# Editing a minibinder against a DUF2487 protein

The target is a DUF2487 domain-containing protein from Bacillaceae; the sequence used here may be just one domain of it.

Target sequence: MKWTSGDVATYEKERDYIDTALIPLLPVSIRQGARRLASGGELVGLVAAEAERQLRGRVFLLPAFVYFADEPRASLAERLADWTSRLEQEGMKHVFYVTCDRAWQEEAAKADRVWLVPAVPLESMDESYKHELVHGQAAELIRFFVNRWTKD

Starting sequence of the 93-residue minibinder: MPERSSKKERVYRRLERIFREAAKARAEERGKPFDEETATLFARGEARVMVRAAGGPNFPEVFRSELKRIGSAKEVSERDIIELKKELKSILR

Co-folded model of the target and the binder:
């Protein structure tokens, strides 16, 4: 399921099928490192979309959590915890985040909710190699979900 | 999904049918109309979850958990689960 009016209408028919929220974490800066952040954000978008396409029956791909790369990390962590709590209150059994932003590395280990995608420069890749990379990364993300789903 | 072997495709269709029938049973228990198109969409997603779980040691527990989540109270026999795991393992090698 994606965040579209058509998919939301389908979700509303049988909410129990869709128990997993997936949210991309997208850092922004236009001053320094903008190309690297944009490339990472694009990769995360492609990986998340492919994982949703394979898991349409269970995963709800929500709009990205967008932030400035220089925002205080404690403030970001608090906002993310608030998103997790609200989504759980609204009926999501699982809430996961996906990002190239390595600053979440400690949060990934602590919360068991954040998947880190290795950042690579997409602009230098041909479409065939990019397609293989995205599918490989989506497979790793899906394995991450299955591991958490089976911990019940 | 992209093109697959006929054996792999048969296993996906079998899993999809199992989860679609579980969803139908749940709709009947709740007194709701059965929406086959929506249930088929979700059953395809569950079939992919089960294929991903087939390599793990806990396939029977995962399979029972997913059936319970989707809706049928009726248990699938342990023999059927073991048989399904063997079939999946043979096509994932």
């Amino acid at each position: 399921m994606k965040w579209t009016s058509g998919d939301v209408a389908t979700y509303e028919k049988e909410r129990d099928y869709i128990d997993t929220a997936l949210i991309p974490l997208l850092p922004v800066s236009i001053r320094q490192g903008a190309r690297r952040l944009a490339s990472g954000g694009e990769l995360v978008g492609l990986v998340a979309a492919e994982a949703e396409r394979q898991l349409r029956g269970r995963v709800f791909l929500l709009p990205a959590f967008v932030y400035f790369a220089d925002e205080p990390r404690a403030s970001l962590a608090e906002r993310l915890a608030d998103w997790t709590s609200r989504l759980e209150q609204e009926g999501m059994k699982h809430v996961f985040y996906v990002t190239c932003d390595r600053a979440w590395q400690e949060e990934a280990a602590k919360a068991d909710r954040v998947w880190l995608v290795p950042a690579v420069p997409l602009e230098s890749m041909d479409e065939s190699y990019k397609h293989e990379l995205v599918h490989g990364q989506a497979a790793e993300l899906i394995r991450f979900f299955v591991n958490r789903w089976t911990k019940d | 999904m992209p093109e697959r072997s006929s054996k792999k495709e048969r296993v996906y269709r079998r899993l999809e049918r199992i989860f679609r029938e579980a969803a139908k049973a749940r709709a009947e228990e709740r007194g709701k109309p059965f929406d086959e198109e929506t249930a088929t969409l979700f059953a395809r997603g569950e079939a992919r979850v089960m294929v991903r779980a087939a390599g793990g040691p806990n396939f029977p527990e995962v399979f029972r958990s997913e059936l319970k989540r989707i809706g049928s109270a009726k248990e699938v026999s342990e023999r059927d689960i073991i048989e399904l795991k063997k079939e999946l393992k043979s096509i994932l090698r």

The site on the target includes a loop carrying Asp16, Tyr17 and Asp19, a central stretch from Gln54 to Arg58, and a helical face running from Ala139 to Thr150. All structures here are computer models, and every effect on binding is predicted from them, not measured. Each round edits the parent, meaning the best design so far, beginning with the starting sequence.

## The Tyr17 loop and its surroundings

Round 1. What happens when the binder's lysine 32 goes to glutamate, leucine 41 to methionine and arginine 69 to aspartate?

Result: The variant is predicted to bind worse, and the parent stays. In the parent, Arg69 forms a salt bridge with target Asp19 and hydrogen bonds to the backbone of Asp16 and Tyr17. Leu41 rests on target Met1 and Arg56, while Lys32 has no steady partner. The variant cannot be placed reliably, but an aspartate facing that acidic loop is a plausible liability.

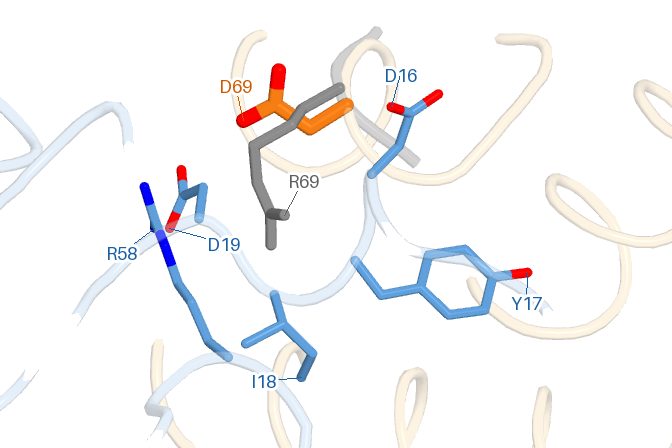
Arginine 69 to aspartate, overlaid on the parent's pose near target Asp16, Tyr17, Asp19 and Arg58, with the old side chain gray, the new one orange and target residues blue. These views use one predicted model apiece and draw its polar contacts as dashes; the description keeps to bonds found in a majority of the models.

Round 2. How does the binder fare with phenylalanine 42 to isoleucine and glutamate 46 to tyrosine?

Result: It is predicted to bind worse, so both edits are dropped. The parent's Phe42 lies against target Glu14, Tyr17, Ile18 and Gly57, and its Glu46 grazes target Gly57 and Arg58. A bulky tyrosine might fit poorly there, though no dependable model of the complex emerges to show it.

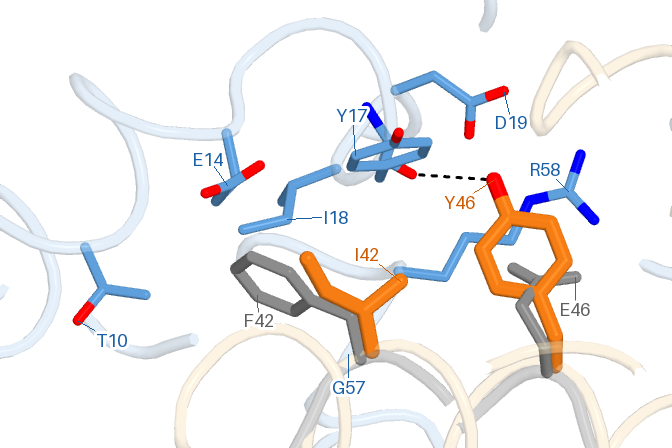
Phenylalanine 42 to isoleucine and glutamate 46 to tyrosine, with target Glu14, Tyr17, Gly57 and Arg58.

Round 3. What about valine 51 to alanine and glycine 71 to alanine?

Result: This pair is predicted to bind worse and is discarded. Neither binder residue steadily touches the target in the parent, and the variant's placement is uncertain, so contacts do not explain the loss.

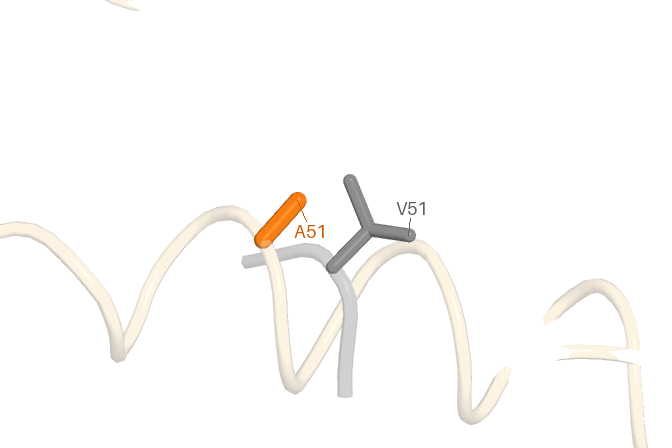
Valine 51 to alanine, with no target residue near enough to draw.

Round 4. What comes of pairing leucine 41 to methionine with phenylalanine 42 to isoleucine?

Result: The design is predicted to bind better and becomes the parent. Flexible Met41 keeps target Met1 and Arg56 and adds Gly57, while the smaller Ile42 retains only target Tyr17. Elsewhere, binder Arg52 reaches target Ala139, binder Val62 reaches target Val146, and the backbone of binder Ile70 hydrogen bonds to Tyr17. Binder Arg26 no longer lies against target Asp16, and Arg69 loses its bridge to Asp19. Both edits appeared in losing rounds, which suggests that their companions there did the harm, or that these two need each other.

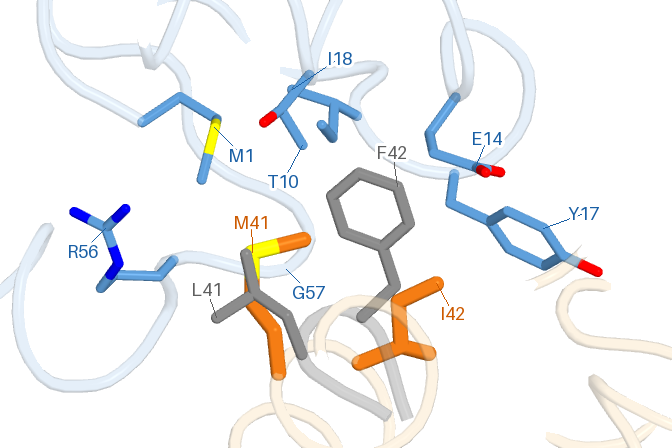
Leucine 41 to methionine and phenylalanine 42 to isoleucine, with target Met1, Tyr17, Arg56 and Gly57.

## The central stretch and the helical face

Round 5. What is the effect of arginine 26 to lysine, arginine 52 to leucine and arginine 69 to asparagine?

Result: The variant is predicted to bind far worse, and the parent stands. There, Arg26 only brushes target Tyr17, Arg52 hydrogen bonds to target Gln54 and lies along Ala139 and Ile142, and Arg69 bonds to the Tyr17 backbone. Shorter side chains may miss those partners, but with no trustworthy pose the blame cannot be divided.

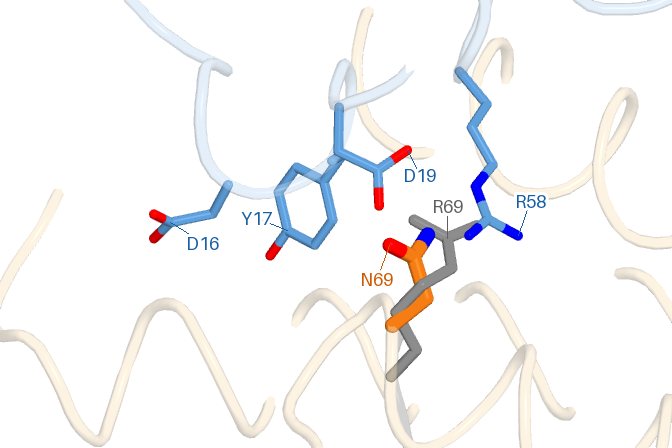
Arginine 69 to asparagine, with target Asp16, Tyr17, Asp19 and Arg58.

Round 6. How about valine 49 to isoleucine with arginine 52 to phenylalanine?

Result: Predicted to bind better, this design is the new parent. Binder Ile49 keeps target Trp149 and, one carbon larger, also reaches Leu55. Binder Phe52 gives up the hydrogen bond to target Gln54 but covers Ala139, Ile142 and now Arg143. This largely nonpolar surface seems to reward hydrophobic packing, though neither edit is tested alone.

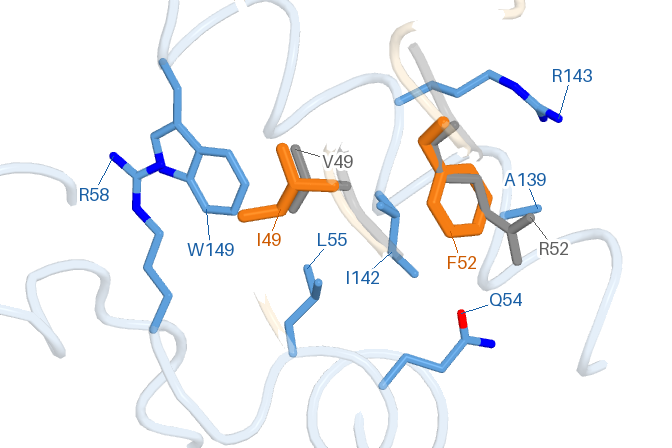
Valine 49 to isoleucine and arginine 52 to phenylalanine, with target Leu55, Ala139, Ile142, Arg143 and Trp149.

Round 7. What follows from arginine 48 to aspartate and phenylalanine 52 to aspartate?

Result: The design is predicted to bind far worse and is set aside. The parent's Arg48 leans on target Gln54, close to the like-charged Arg53, so an acid there might seem helpful. However, Asp52 replaces the ring covering target Ala139 and Ile142 with a charge that is costly to bury. That is a likely cause, although the variant finds no convincing pose.

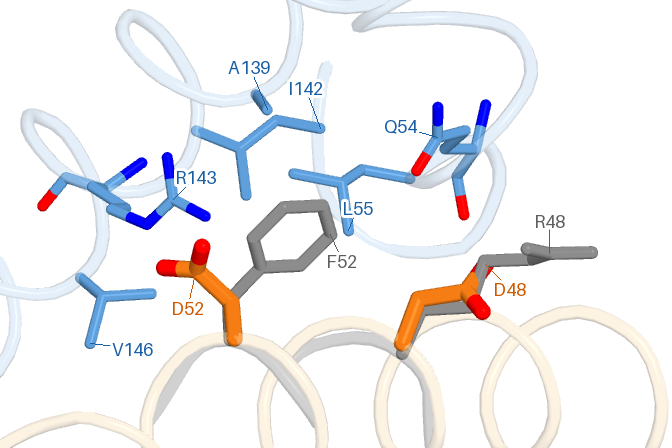
Arginine 48 to aspartate and phenylalanine 52 to aspartate, overlaid on the parent's pose near target Gln54, Ala139, Ile142 and Arg143.

Round 8. What does glycine 45 to alanine do by itself?

Result: With this edit the binder is predicted to bind better, and it is carried forward. Gly45 only skims target Gln54 and Leu55, whereas Ala45 sits against Leu55 and Gly57. The methyl group probably fills a small gap, and may also steady the binder's second helix.

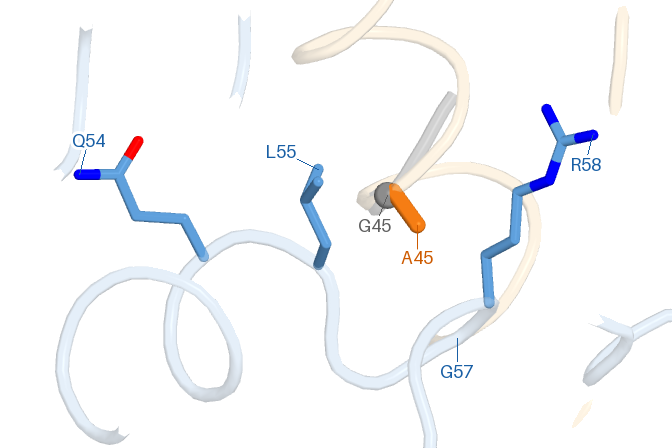
Glycine 45 to alanine, with target Gln54, Leu55, Gly57 and Arg58.

## The flanks and the charged contacts

Round 9. What happens with arginine 30 to asparagine, alanine 53 to glycine and isoleucine 70 to alanine?

Result: The trio is predicted to bind far worse, and none is kept. In the parent, Arg30 pairs with target Asp16, Ala53 grazes target Val146, and Ile70 holds target Tyr17 through packing and a backbone hydrogen bond. Trimming them plausibly loosens the grip on the loop, but the variant's position is too uncertain to tell.

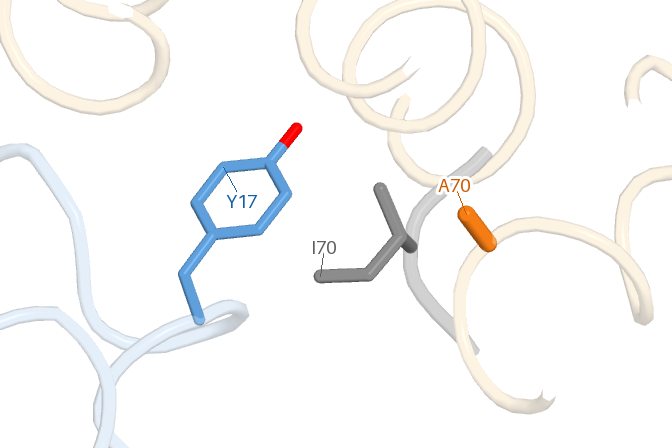
Isoleucine 70 to alanine, with target Tyr17.

Round 10. And asparagine 58 to aspartate?

Result: It is predicted to bind about the same, so the parent is retained. This binder loop position makes no lasting target contact with either side chain.

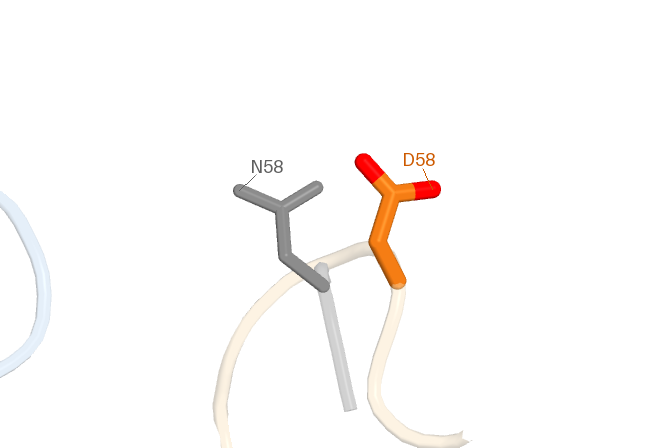
Asparagine 58 to aspartate, with no target residue within drawing range.

Round 11. How do alanine 23 to methionine and alanine 53 to leucine fare?

Result: The variant is predicted to bind worse and is not adopted. Met23 settles on target Tyr17, and Leu53 on target Val146 and Thr150. Binder Ile42 gains target Glu14 and Gly57, and binder Glu46 bridges to target Arg58. Yet binder Arg30 loses its salt bridge to Asp16, and Arg69 its bond to the Tyr17 backbone. The added bulk may shift the binder enough to cost more than it gains.

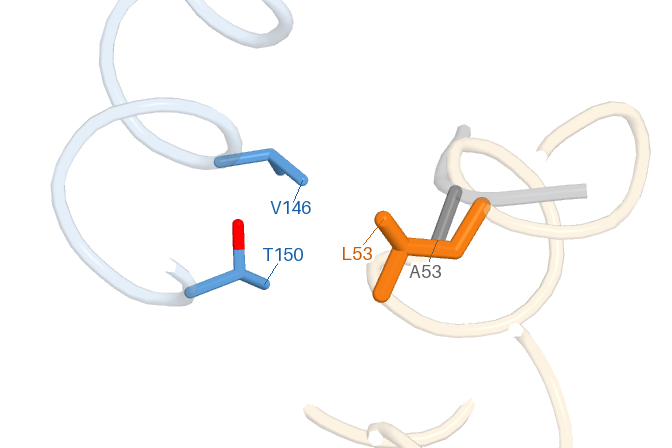
Alanine 53 to leucine, with target Val146 and Thr150.

Round 12. What comes of phenylalanine 52 to isoleucine and glutamate 66 to alanine?

Result: This design is predicted to bind far worse, leaving the parent in place. Ile52 still meets target Ile142 and Arg143, trading Ala139 for Val146, while Ala66 loses the salt bridge to target Arg58. The missing charge pair, the missing ring or both could be responsible.

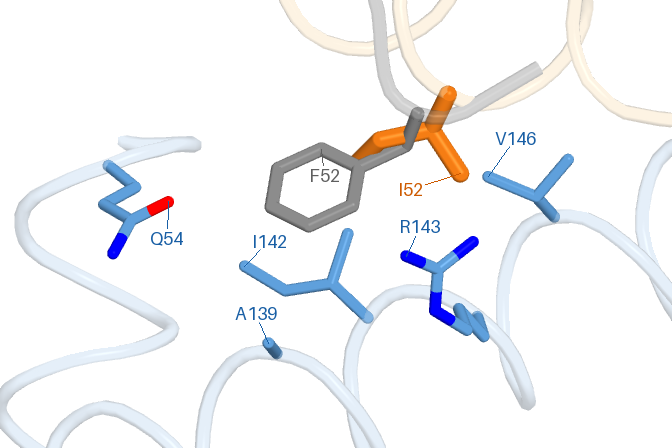
Phenylalanine 52 to isoleucine, with target Ala139, Ile142, Arg143 and Val146.

Round 13. What about glutamate 46 to lysine, glutamate 61 to alanine and arginine 69 to asparagine?

Result: The combination is predicted to bind far worse and is dropped. Lys46 puts a positive charge beside target Arg58, a likely source of repulsion. Ala61 just reaches target Thr150. Asn69 keeps the bond to the Tyr17 backbone but meets target Asp19 with a hydrogen bond instead of a salt bridge. Binder Lys32 and Ser65 gain bonds to the target backbone, while Phe52 loses target Arg143 and Ile70 its bond to Tyr17.

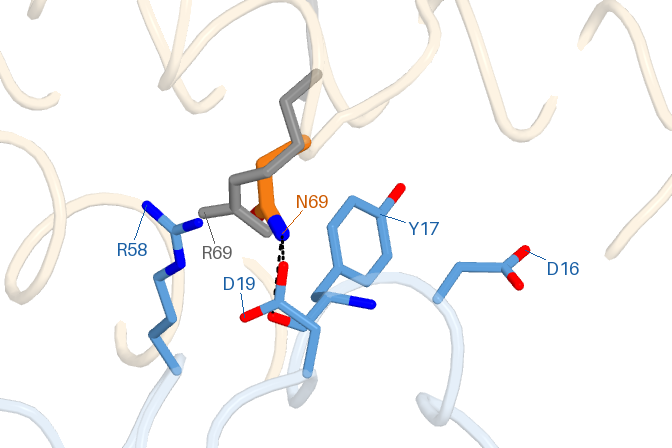
Arginine 69 to asparagine, shown with target Asp16, Tyr17, Asp19 and Arg58.

Round 14. What is the effect of threonine 38 to arginine, arginine 48 to threonine and serine 65 to lysine?

Result: The design is predicted to bind better and takes over as parent. Where Thr38 simply rests on target Glu14, Arg38 forms a salt bridge with it and lies along Thr10 and Lys13, despite the latter's like charge. Thr48 rests on target Leu55 instead of Gln54 and removes a positive charge near target Arg53. Lys65 hydrogen bonds to the backbone of target Trp149, where serine has no steady contact, and binder Ile42 gains Glu14. Better charge matching may underlie the shared gain.

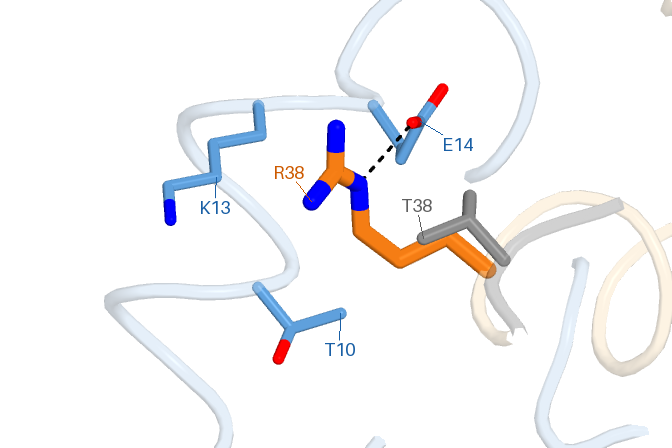
Threonine 38 to arginine, with target Thr10, Lys13 and Glu14.

Round 15. What follows from alanine 23 to isoleucine, alanine 73 to lysine and leucine 88 to isoleucine?

Result: The binder is predicted to bind better, and all three edits are kept. Ile23 presses on target Tyr17, which alanine hardly reaches. Binder Arg26 now lies against that tyrosine, hydrogen bonds to it and bridges to target Asp16. Positions 73 and 88 have no steady target contact before or after, so Ile23 is the likeliest contributor, though it is not isolated.

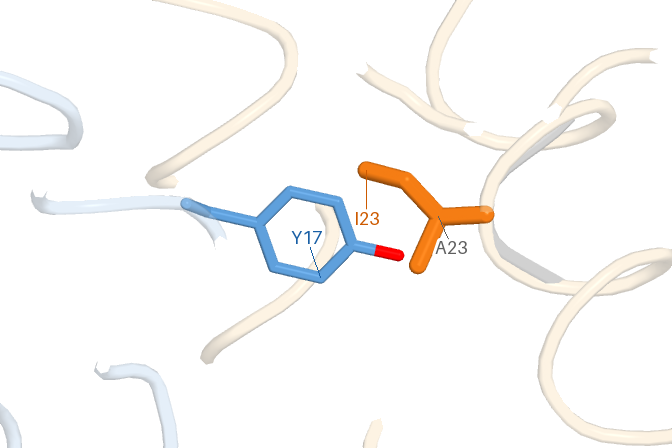
Alanine 23 to isoleucine, with target Tyr17.

## The whole interface

The round 15 design is the best overall, with a confidently modelled interface, and is predicted to bind far better than the start.

Final sequence: MPERSSKKERVYRRLERIFREAIKARAEERGKPFDEERATMIARAEATIMVFAAGGPNFPEVFRKELKRIGSKKEVSERDIIELKKEIKSILR

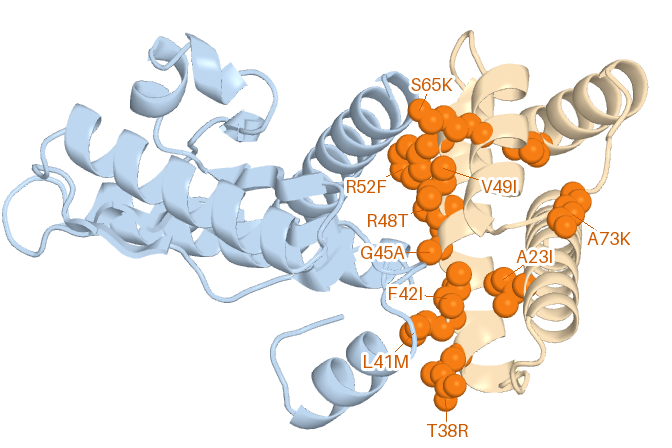
The final complex, with the target pale blue, the binder pale orange and side chains that differ from the start as orange spheres.

What does this target want from a binder? The predictions favor a nonpolar face on the second helix: Met41 and Ile42 beside target Met1 and Tyr17, a small Ala45 against Leu55 and Gly57, Ile49 on Leu55 and Trp149, and aromatic Phe52 on the helical face. They also favor surrounding target Tyr17 with binder Ile23 and Ile70.

Around that core, the models prefer complementary charges: binder Arg26 and Arg30 for target Asp16, Arg38 for Glu14, Arg69 for Asp19, Lys65 for Asp152, and Glu66 for Arg58. They disfavor aspartates at binder positions 48 and 52, lysine at 46, shortening Arg30, Glu66, Arg69 or Ile70, and added bulk that costs polar contacts with the Tyr17 loop. Apart from Ala45, these preferences are inferred from modelled contacts and edits made in combination.